# Shaping a nanobody against an Okeania nuclease-like domain

The target is a Phage-Barnase-EndoU-ColicinE5/D-RelE like nuclease 3 domain-containing protein from unclassified Okeania, possibly just one domain of it. The binder is a 121-residue nanobody.

Target sequence: MLNTFLDFFLGNNPNLVVNAKAVHRGRSLKEELLNLLPTQKQIQEEATFDEVIKWFPEHSDHPDIDKGVVFRKPDSQGEVIIQVFLDKSDRVVRDAHGQVLGRKFVVKKIDDELLETFDNNNVIIVE

Starting nanobody: QVQLVESGGGLVQAGGSLRLSCAASGFTFRVISMRWYRQAPGKEREWVAAIWVDSGITYYADSVKGRFTISRDNAKNTVYLQMNSLKPEDTAVYYCNVLERLTTNRLKHYWGQGTQVTVSA

Co-folded model of the target and the binder:
């Protein structure tokens, strides 16, 4: 299941995520989230494991939430971090207005614990 | 099966103290941190404090720093929250939380049922 999700996540060419046309078919979940979530304006110095993980319980009041997911993507200024909630069917949870329940921000680096937790997967699952 | 049981809540006057306990059992994999959260009526759940199992390093939310102390007893698999100089805004249900590492990149939060803390003016 996770490997299939990772395959979907890594879907199309990463360069297409940044400059791609709005094409619904063939786009990965990461590409959709990059387009649907606004980037927080301030680039942070560091994302720590604690700050990333504690965010989920603080924002998890939606009844359909089954798990949290953290994605990382290289960026020219460091790393893009994306945090979202998935339902039991691994679909992204949205609020009543149709907006993705999550956040996207850029950090110059991630701490050692967060890096080790990502390992080779570029994704963390929090159940 | 994992179980977390909080105790030690109650009614206390402002300026008073309480000590919460959370007895944890039934984990199959590595526990990496033990944490306290709280939720006041009509508010979102708020992180309060964390302790890392391996290093013993502790972290606190700004709102409780200097007043609350998290600690644990590895032999009893129990985490504590010593709450001093309590204020009415500390009134909430306090939840014990344990973070278990299932695999390298899969983590799981476990929650207790909560214990009520009420601080009167």
């Amino acid at each position: 299941m996770l490997n299939t999700f990772l395959d979907f996540f890594l879907g199309n060419n990463p360069n297409l995520v940044v400059n791609a046309k709005a094409v619904h078919r063939g786009r990965s979940l990461k590409e959709e989230l990059l387009n649907l979530l606004p980037t927080q304006k301030q680039i942070q110095e560091e994302a720590t494991f604690d700050e990333v993980i504690k965010w989920f319980p603080e924002h998890s009041d939606h009844p359909d939430i089954d798990k949290g997911v953290v994605f990382r993507k290289p960026d020219s200024q460091g790393e893009v971090i994306i945090q979202v909630f998935l339902d039991k069917s691994d679909r992204v949870v949205r609020d009543a207005h149709g907006q993705v329940l999550g956040r996207k921000f850029v950090v110059k680096k991630i701490d050692d614990e967060l890096l080790e937790t990502f390992d080779n997967n570029n994704v963390i699952i929090v159940e | 099966q994992v179980q977390l049981v909080e105790s030690g809540g109650g009614l206390v006057q402002a300026g008073g103290s309480l000590r919460l306990s959370c007895a944890a059992s039934g984990f199959t994999f590595r526990v990496i941190s033990m944490r306290w959260y709280r939720q006041a009526p009509g508010k979102e759940r708020e992180w309060v404090a964390a302790i890392w199992v391996d290093s013993g390093i502790t972290y606190y939310a700004d709102s409780v720093k200097g007043r609350f102390t998290i600690s644990r007893d590895n032999a009893k698999n129990t985490v504590y929250l010593q709450m001093n100089s309590l204020k009415p805004e500390d009134t909430a249900v306090y939840y014990c939380n344990v973070l278990e590492r299932l695999t390298t990149n899969r983590l799981k939060h476990y929650w207790g049922q909560g214990t009520q803390v009420t601080v009167s003016a």

The target's site combines a helical stretch around Phe49 to Glu58, another around Glu113 to Phe118, and a strand from Val123 to Glu127. It mixes hydrophobic and acidic side chains. The nanobody lays its CDR3 loop along the strand, while CDR1, CDR2 and framework residues meet the helices. Numbering is sequential along each chain, not by an antibody scheme.

All structures and binding changes here are computed; none is measured in a laboratory. Each variant makes one replacement in the best design so far, initially the starting nanobody, and is compared with that design.

## Thr104→Pro

Thr104 in CDR3 rests against the target's Asp119. What does a rigid proline do here?

Prediction: Binding stays about the same, and threonine is kept. Proline still touches Asp119, although the nanobody's His109 loses contact with the target's Pro57. The threonine hydroxyl appears dispensable.

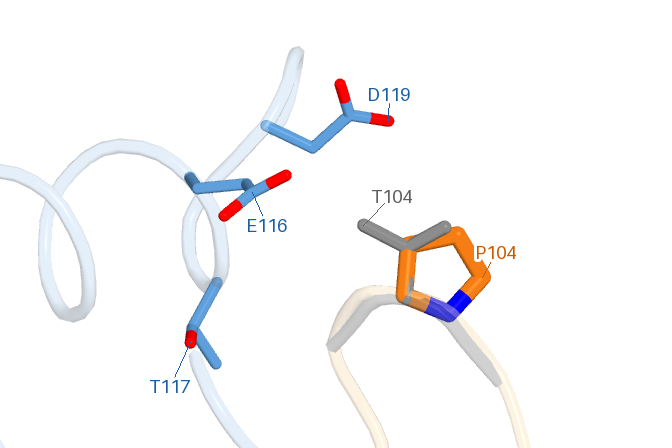
Thr104→Pro beside target Glu116, Thr117 and Asp119, with the old side chain gray, the new one orange and target residues blue. Throughout, dashed lines are the polar contacts of just the one model drawn; the text goes by what most predictions agree on, which may be fewer bonds.

## Leu102→Phe

Leu102 in CDR3 only grazes the target's Glu127. How does an aromatic ring fare?

Prediction: The replacement is predicted to diminish binding sharply, leaving no reliable model of the complex. Leucine's faint contact does not explain this; an effect on the loop's shape is one possibility.

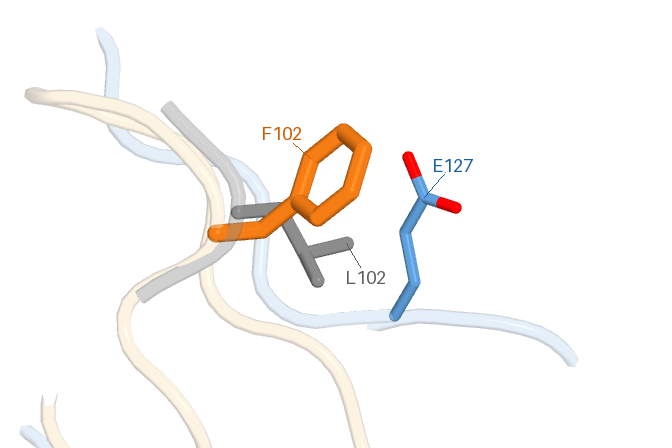
Leu102→Phe with target Glu127.

## Arg106→Met

Arg106 in CDR3 lies against the target's Ile125 and forms a salt bridge with its Glu127. What follows from an uncharged, flexible methionine?

Prediction: A large drop in binding is expected, and the nanobody has no dependable placement. Methionine could cover Ile125 but cannot pair with Glu127, suggesting that the positive charge matters.

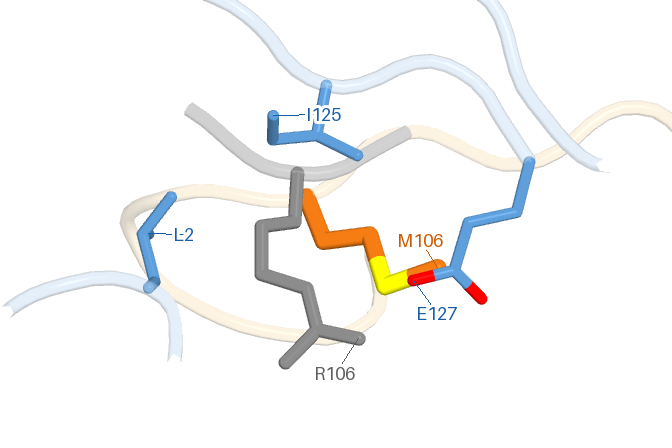
Arg106→Met overlaid on the earlier design's pose, with target Leu2, Ile125 and Glu127.

## Asn105→Met

Asn105 in CDR3 touches the target's Asn121, hydrogen-bonds to the backbone of Val123 and pairs backbone to backbone with Ile125. How does methionine compare?

Prediction: Methionine is predicted to diminish binding greatly, and the binding mode becomes uncertain. A longer, nonpolar side chain probably cannot satisfy the polar groups at the start of the target's strand.

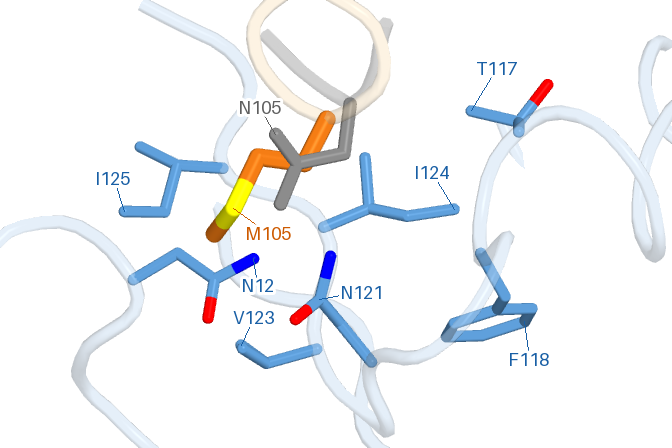
Asn105→Met among target Thr117, Phe118, Asn121, Val123 and Ile125.

## Asn105→Leu

Leucine is closer in size to Asn105, which sits by the target's Asn121 and bonds to Val123 and Ile125. What happens with this nonpolar look-alike?

Prediction: Computed binding falls steeply, with no trustworthy arrangement of the complex. Leucine roughly copies the shape but lacks the amide, which points to side-chain hydrogen bonding as the missing ingredient.

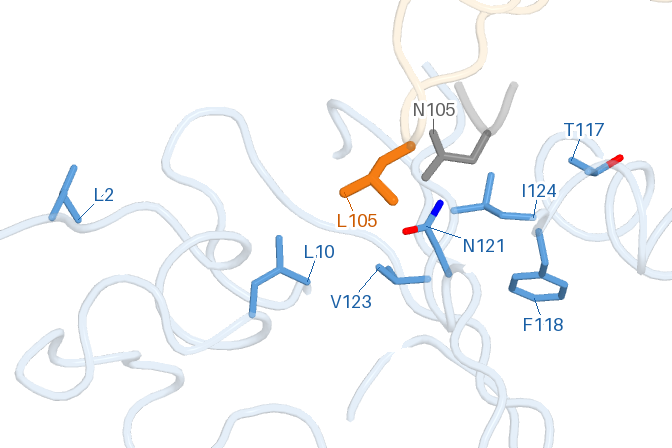
Asn105→Leu among target Thr117, Phe118, Asn121 and Val123.

## Leu107→Thr

Leu107 in CDR3 nestles among the target's Phe49, Ile53, Thr117 and Ile124, while its backbone bonds to Ile125 and Glu127. How does a smaller, polar threonine do?

Prediction: It is predicted to diminish binding severely, and no convincing complex emerges. Threonine likely underfills this largely hydrophobic pocket and brings a hydroxyl that is costly to bury.

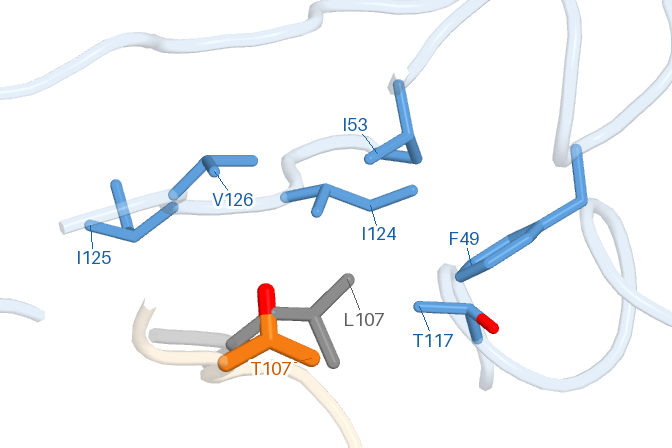
Leu107→Thr overlaid on the earlier design's pose, with target Phe49, Ile53, Thr117 and Ile124.

## Ile32→Phe

Ile32 in CDR1 leans on the target's Phe49. What comes of offering that ring an aromatic partner?

Prediction: Phenylalanine is predicted to diminish binding, so isoleucine stays. The new ring makes no lasting target contact, and the nanobody's Trp52 also loses Phe49. A new hydrogen bond from framework Glu44 to the backbone of target His59 does not compensate. The ring may be too bulky for this spot.

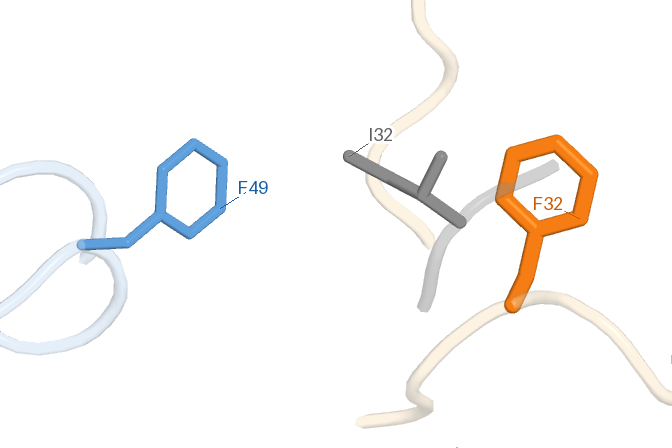
Ile32→Phe with target Phe49.

## Leu107→Ala

Leu107 fills the space between the target's Phe49, Ile53, Thr117 and Ile124. What does a small but nonpolar alanine do?

Prediction: Modelled binding is far weaker, and the nanobody's position is unresolved. Alanine adds no polar group, so lost bulk alone seems enough to undermine the interface.

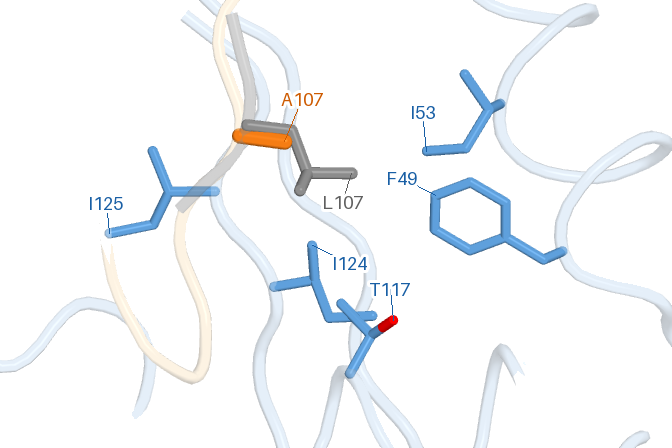
Leu107→Ala among target Phe49, Ile53, Thr117 and Ile124.

## Arg106→Asp

Arg106 covers the target's Ile125 and pairs with Glu127. What is the effect of reversing its charge?

Prediction: The reversal is predicted to diminish binding heavily, with no credible docked structure. Aspartate would be expected to repel Glu127. Like methionine, it also removes the positive charge, the simplest explanation for both results.

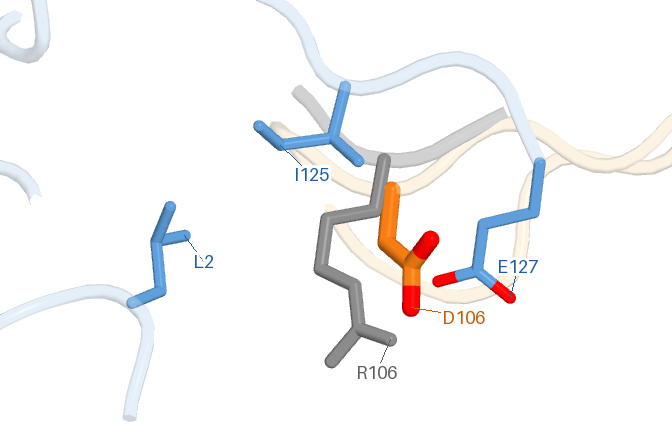
Arg106→Asp overlaid on the earlier design's pose, with target Leu2, Ile125 and Glu127.

## Asn105→Ile

Asn105 contacts the target's Asn121 and the backbone at Val123 and Ile125. Isoleucine branches near the backbone and is common in strands, so how does it fare?

Prediction: A large loss of binding is expected, again without a reliable complex. Nonpolar side chains of different shapes give the same result, strengthening the inference that this position needs polarity.

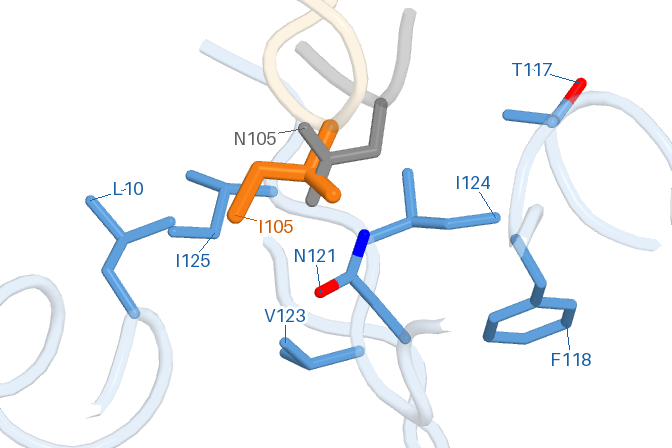
Asn105→Ile among target Thr117, Asn121, Val123 and Ile125.

## His109→Phe

His109 in CDR3 touches the target's Pro57 and pairs through its backbone with Glu127. What changes with a nonpolar ring?

Prediction: The replacement is predicted to boost binding, and this variant becomes the best design so far. Phe109 keeps those contacts and also reaches the target's Ile53 and Val126. This hydrophobic patch between helix and strand probably suits phenylalanine better than polar histidine. Elsewhere, the nanobody's Thr104 gains contact with target Thr117, while its Trp47 loses target Lys54.

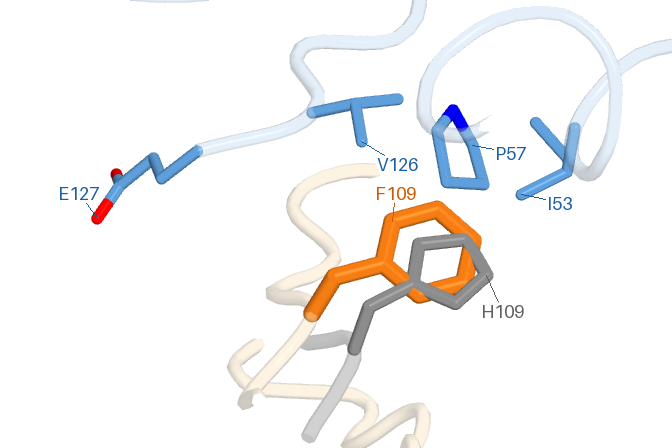
His109→Phe among target Ile53, Pro57, Val126 and Glu127.

## Trp52→Arg

In the design carrying Phe109, Trp52 in CDR2 lies against the target's Phe49 and Asp50. What results from trading its large ring for a positive charge?

Prediction: Arginine is predicted to boost binding and joins Phe109 in the best design so far. It forms salt bridges with the target's Asp50 and Glu113, while the nanobody's Arg35 gives up its own pairing with Asp50. Linking acidic residues on both helical stretches apparently outweighs the lost aromatic packing.

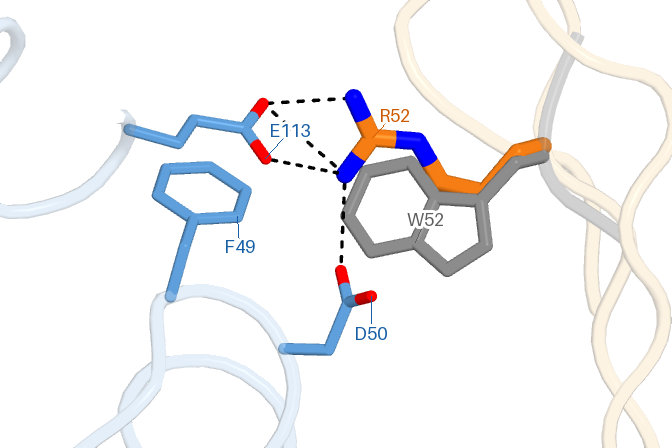
Trp52→Arg with target Phe49, Asp50 and Glu113.

## Phe109→Val

Phe109 covers the target's Ile53, Pro57 and Val126 and bonds to the backbone of Glu127. How does a smaller hydrophobic residue compare?

Prediction: Valine is predicted to diminish binding, so phenylalanine remains. The backbone bond survives, but the side-chain packing disappears, and framework Trp47 regaining target Lys54 and Glu58 does not offset it. The position seems to need reach as well as hydrophobicity.

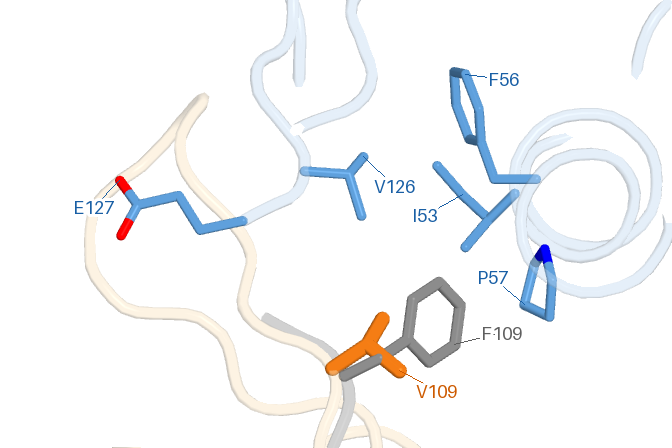
Phe109→Val among target Ile53, Phe56, Pro57, Val126 and Glu127.

## Arg52→Pro

Arg52 bridges the target's Asp50 and Glu113. What does proline do in its place?

Prediction: Binding is expected to fall sharply, and arginine is retained. Proline holds no stable contact with the target. It offers neither arginine's charge nor tryptophan's broad surface, and it may also distort the CDR2 backbone.

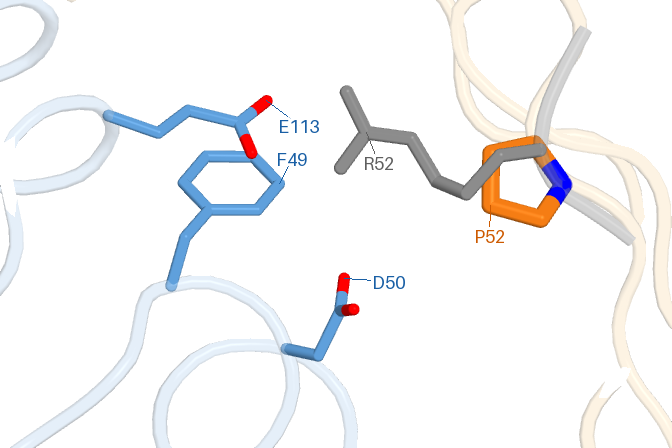
Arg52→Pro with target Phe49, Asp50 and Glu113.

## Leu99→Phe

Leu99 in CDR3 sits against the target's Phe49 and Ile53. What is the effect of a larger hydrophobic side chain?

Prediction: Computed binding hardly changes, and leucine is kept. Phe99 leaves Phe49 and touches the target's Ile53, Pro57 and Val126, while the nanobody's Phe109 exchanges Ile53 for Phe56. Framework Tyr37 and Asn97 gain contacts, but the nanobody's Asn105 loses target Asn121. The packing seems to be redistributed with no net gain.

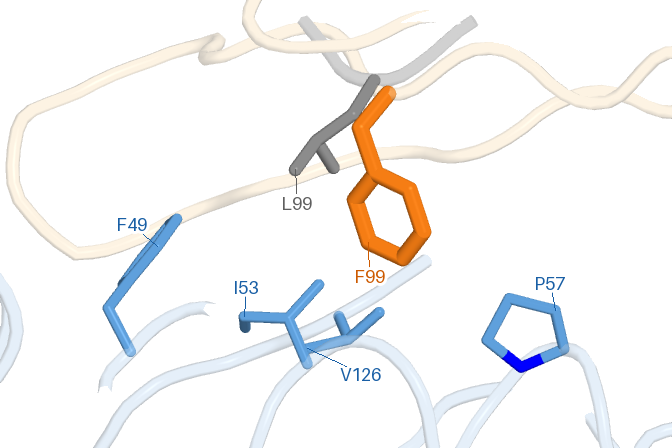
Leu99→Phe among target Phe49, Ile53, Pro57 and Val126.

## Asn105→Ser

Asn105 still touches the target's Asn121 and bonds to the backbone at Val123 and Ile125. How does a short hydroxyl side chain fare?

Prediction: Serine is predicted to leave binding essentially unchanged, so asparagine stays. Ser105 keeps the Ile125 pairing and hydrogen-bonds to the target's Asn121 and the backbone of Thr117 instead of Val123. Set beside methionine, leucine and isoleucine, this suggests that a compact polar side chain matters more than its exact partner.

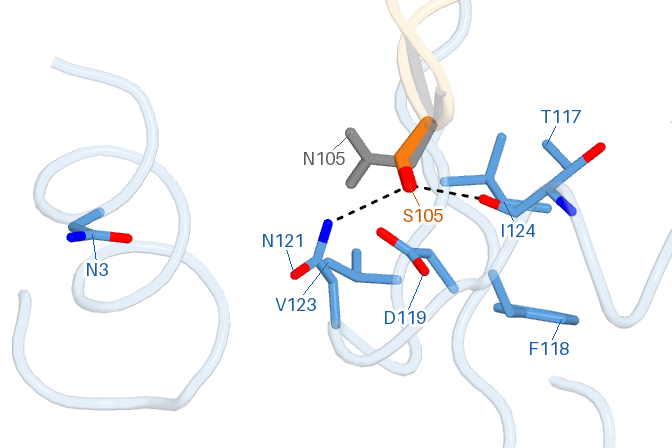
Asn105→Ser among target Thr117, Asp119, Asn121 and Val123.

## Leu107→Lys

Leu107 presses on the target's Phe49, Ile53 and Ile124, with its backbone paired to Ile125 and Glu127. What does a long, charged lysine do?

Prediction: Lysine is predicted to diminish binding drastically, and the nanobody shifts on the target. Lys107 forms a salt bridge with target Asp119 and a backbone bond with Val18, while the nanobody's Arg101 loses target Glu113 and Thr117. The pocket probably cannot accommodate a charge, and a new salt bridge is poor compensation for leaving it.

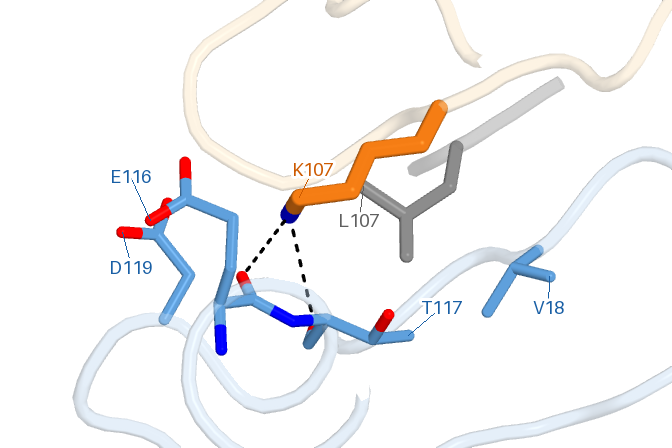
Leu107→Lys with the earlier binder overlaid on the variant's pose, showing target Val18, Glu116, Thr117 and Asp119.

## Thr103→Gln

Thr103 in CDR3 has no consistent contact with the target. What happens with a longer polar glutamine?

Prediction: No real change in binding is expected, and threonine stays. Glutamine finds no regular partner either, so this position likely contributes little directly.

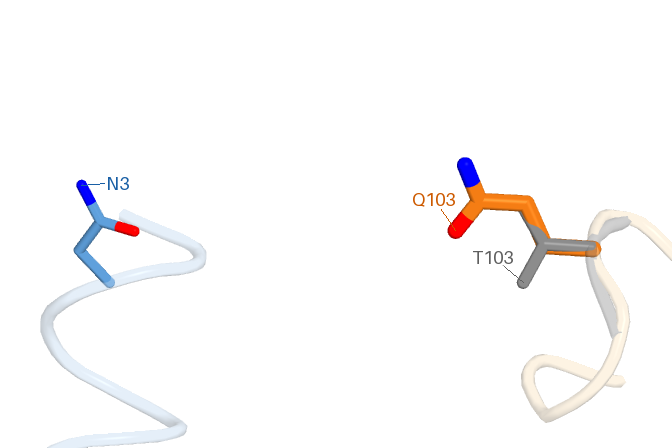
Thr103→Gln with target Asn3.

## The resulting design

The best design overall carries His109→Phe + Trp52→Arg. It is predicted to bind far better than the starting nanobody, and its interface is modelled with confidence.

Final nanobody: QVQLVESGGGLVQAGGSLRLSCAASGFTFRVISMRWYRQAPGKEREWVAAIRVDSGITYYADSVKGRFTISRDNAKNTVYLQMNSLKPEDTAVYYCNVLERLTTNRLKFYWGQGTQVTVSA

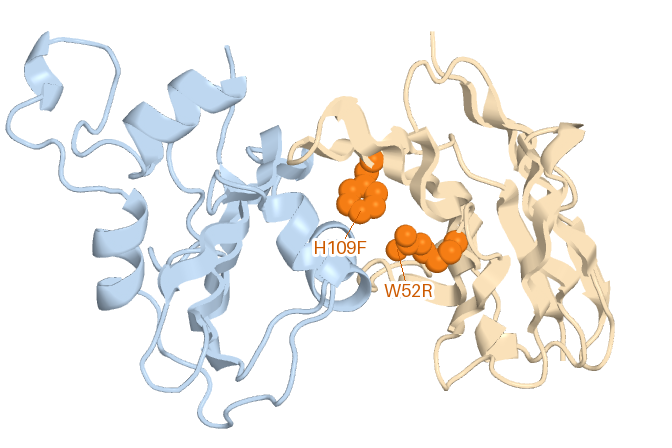
The whole final complex, with the target pale blue, the nanobody pale orange and the Arg52 and Phe109 side chains as orange spheres.

## What this target wants

The predictions favor a CDR3 that pairs with the target's strand through the backbone of nanobody positions 105, 107 and 109. Position 105 needs a compact hydrogen-bonding side chain, asparagine or serine. Position 107 needs leucine's hydrophobic bulk against target Phe49, Ile53 and Ile124. Position 109 does best with phenylalanine reaching across target Ile53, Pro57 and Val126.

Around this core, they favor positive charges facing the target's acids: Arg106 at Glu127, and Arg52 between Asp50 and Glu113. The nanobody's Arg101 also pairs with Glu113, though no variant tests it. Positions 99, 103 and 104 tolerate the replacements tried, without predicted gain.

The predictions argue against nonpolar side chains at nanobody position 105, small or charged ones at 107, losing the positive charge at 106, valine at 109 and proline at 52. They also disfavor phenylalanine at 32 and 102, so an added ring is no general remedy: its one predicted gain comes where it replaces a polar side chain beside a hydrophobic patch.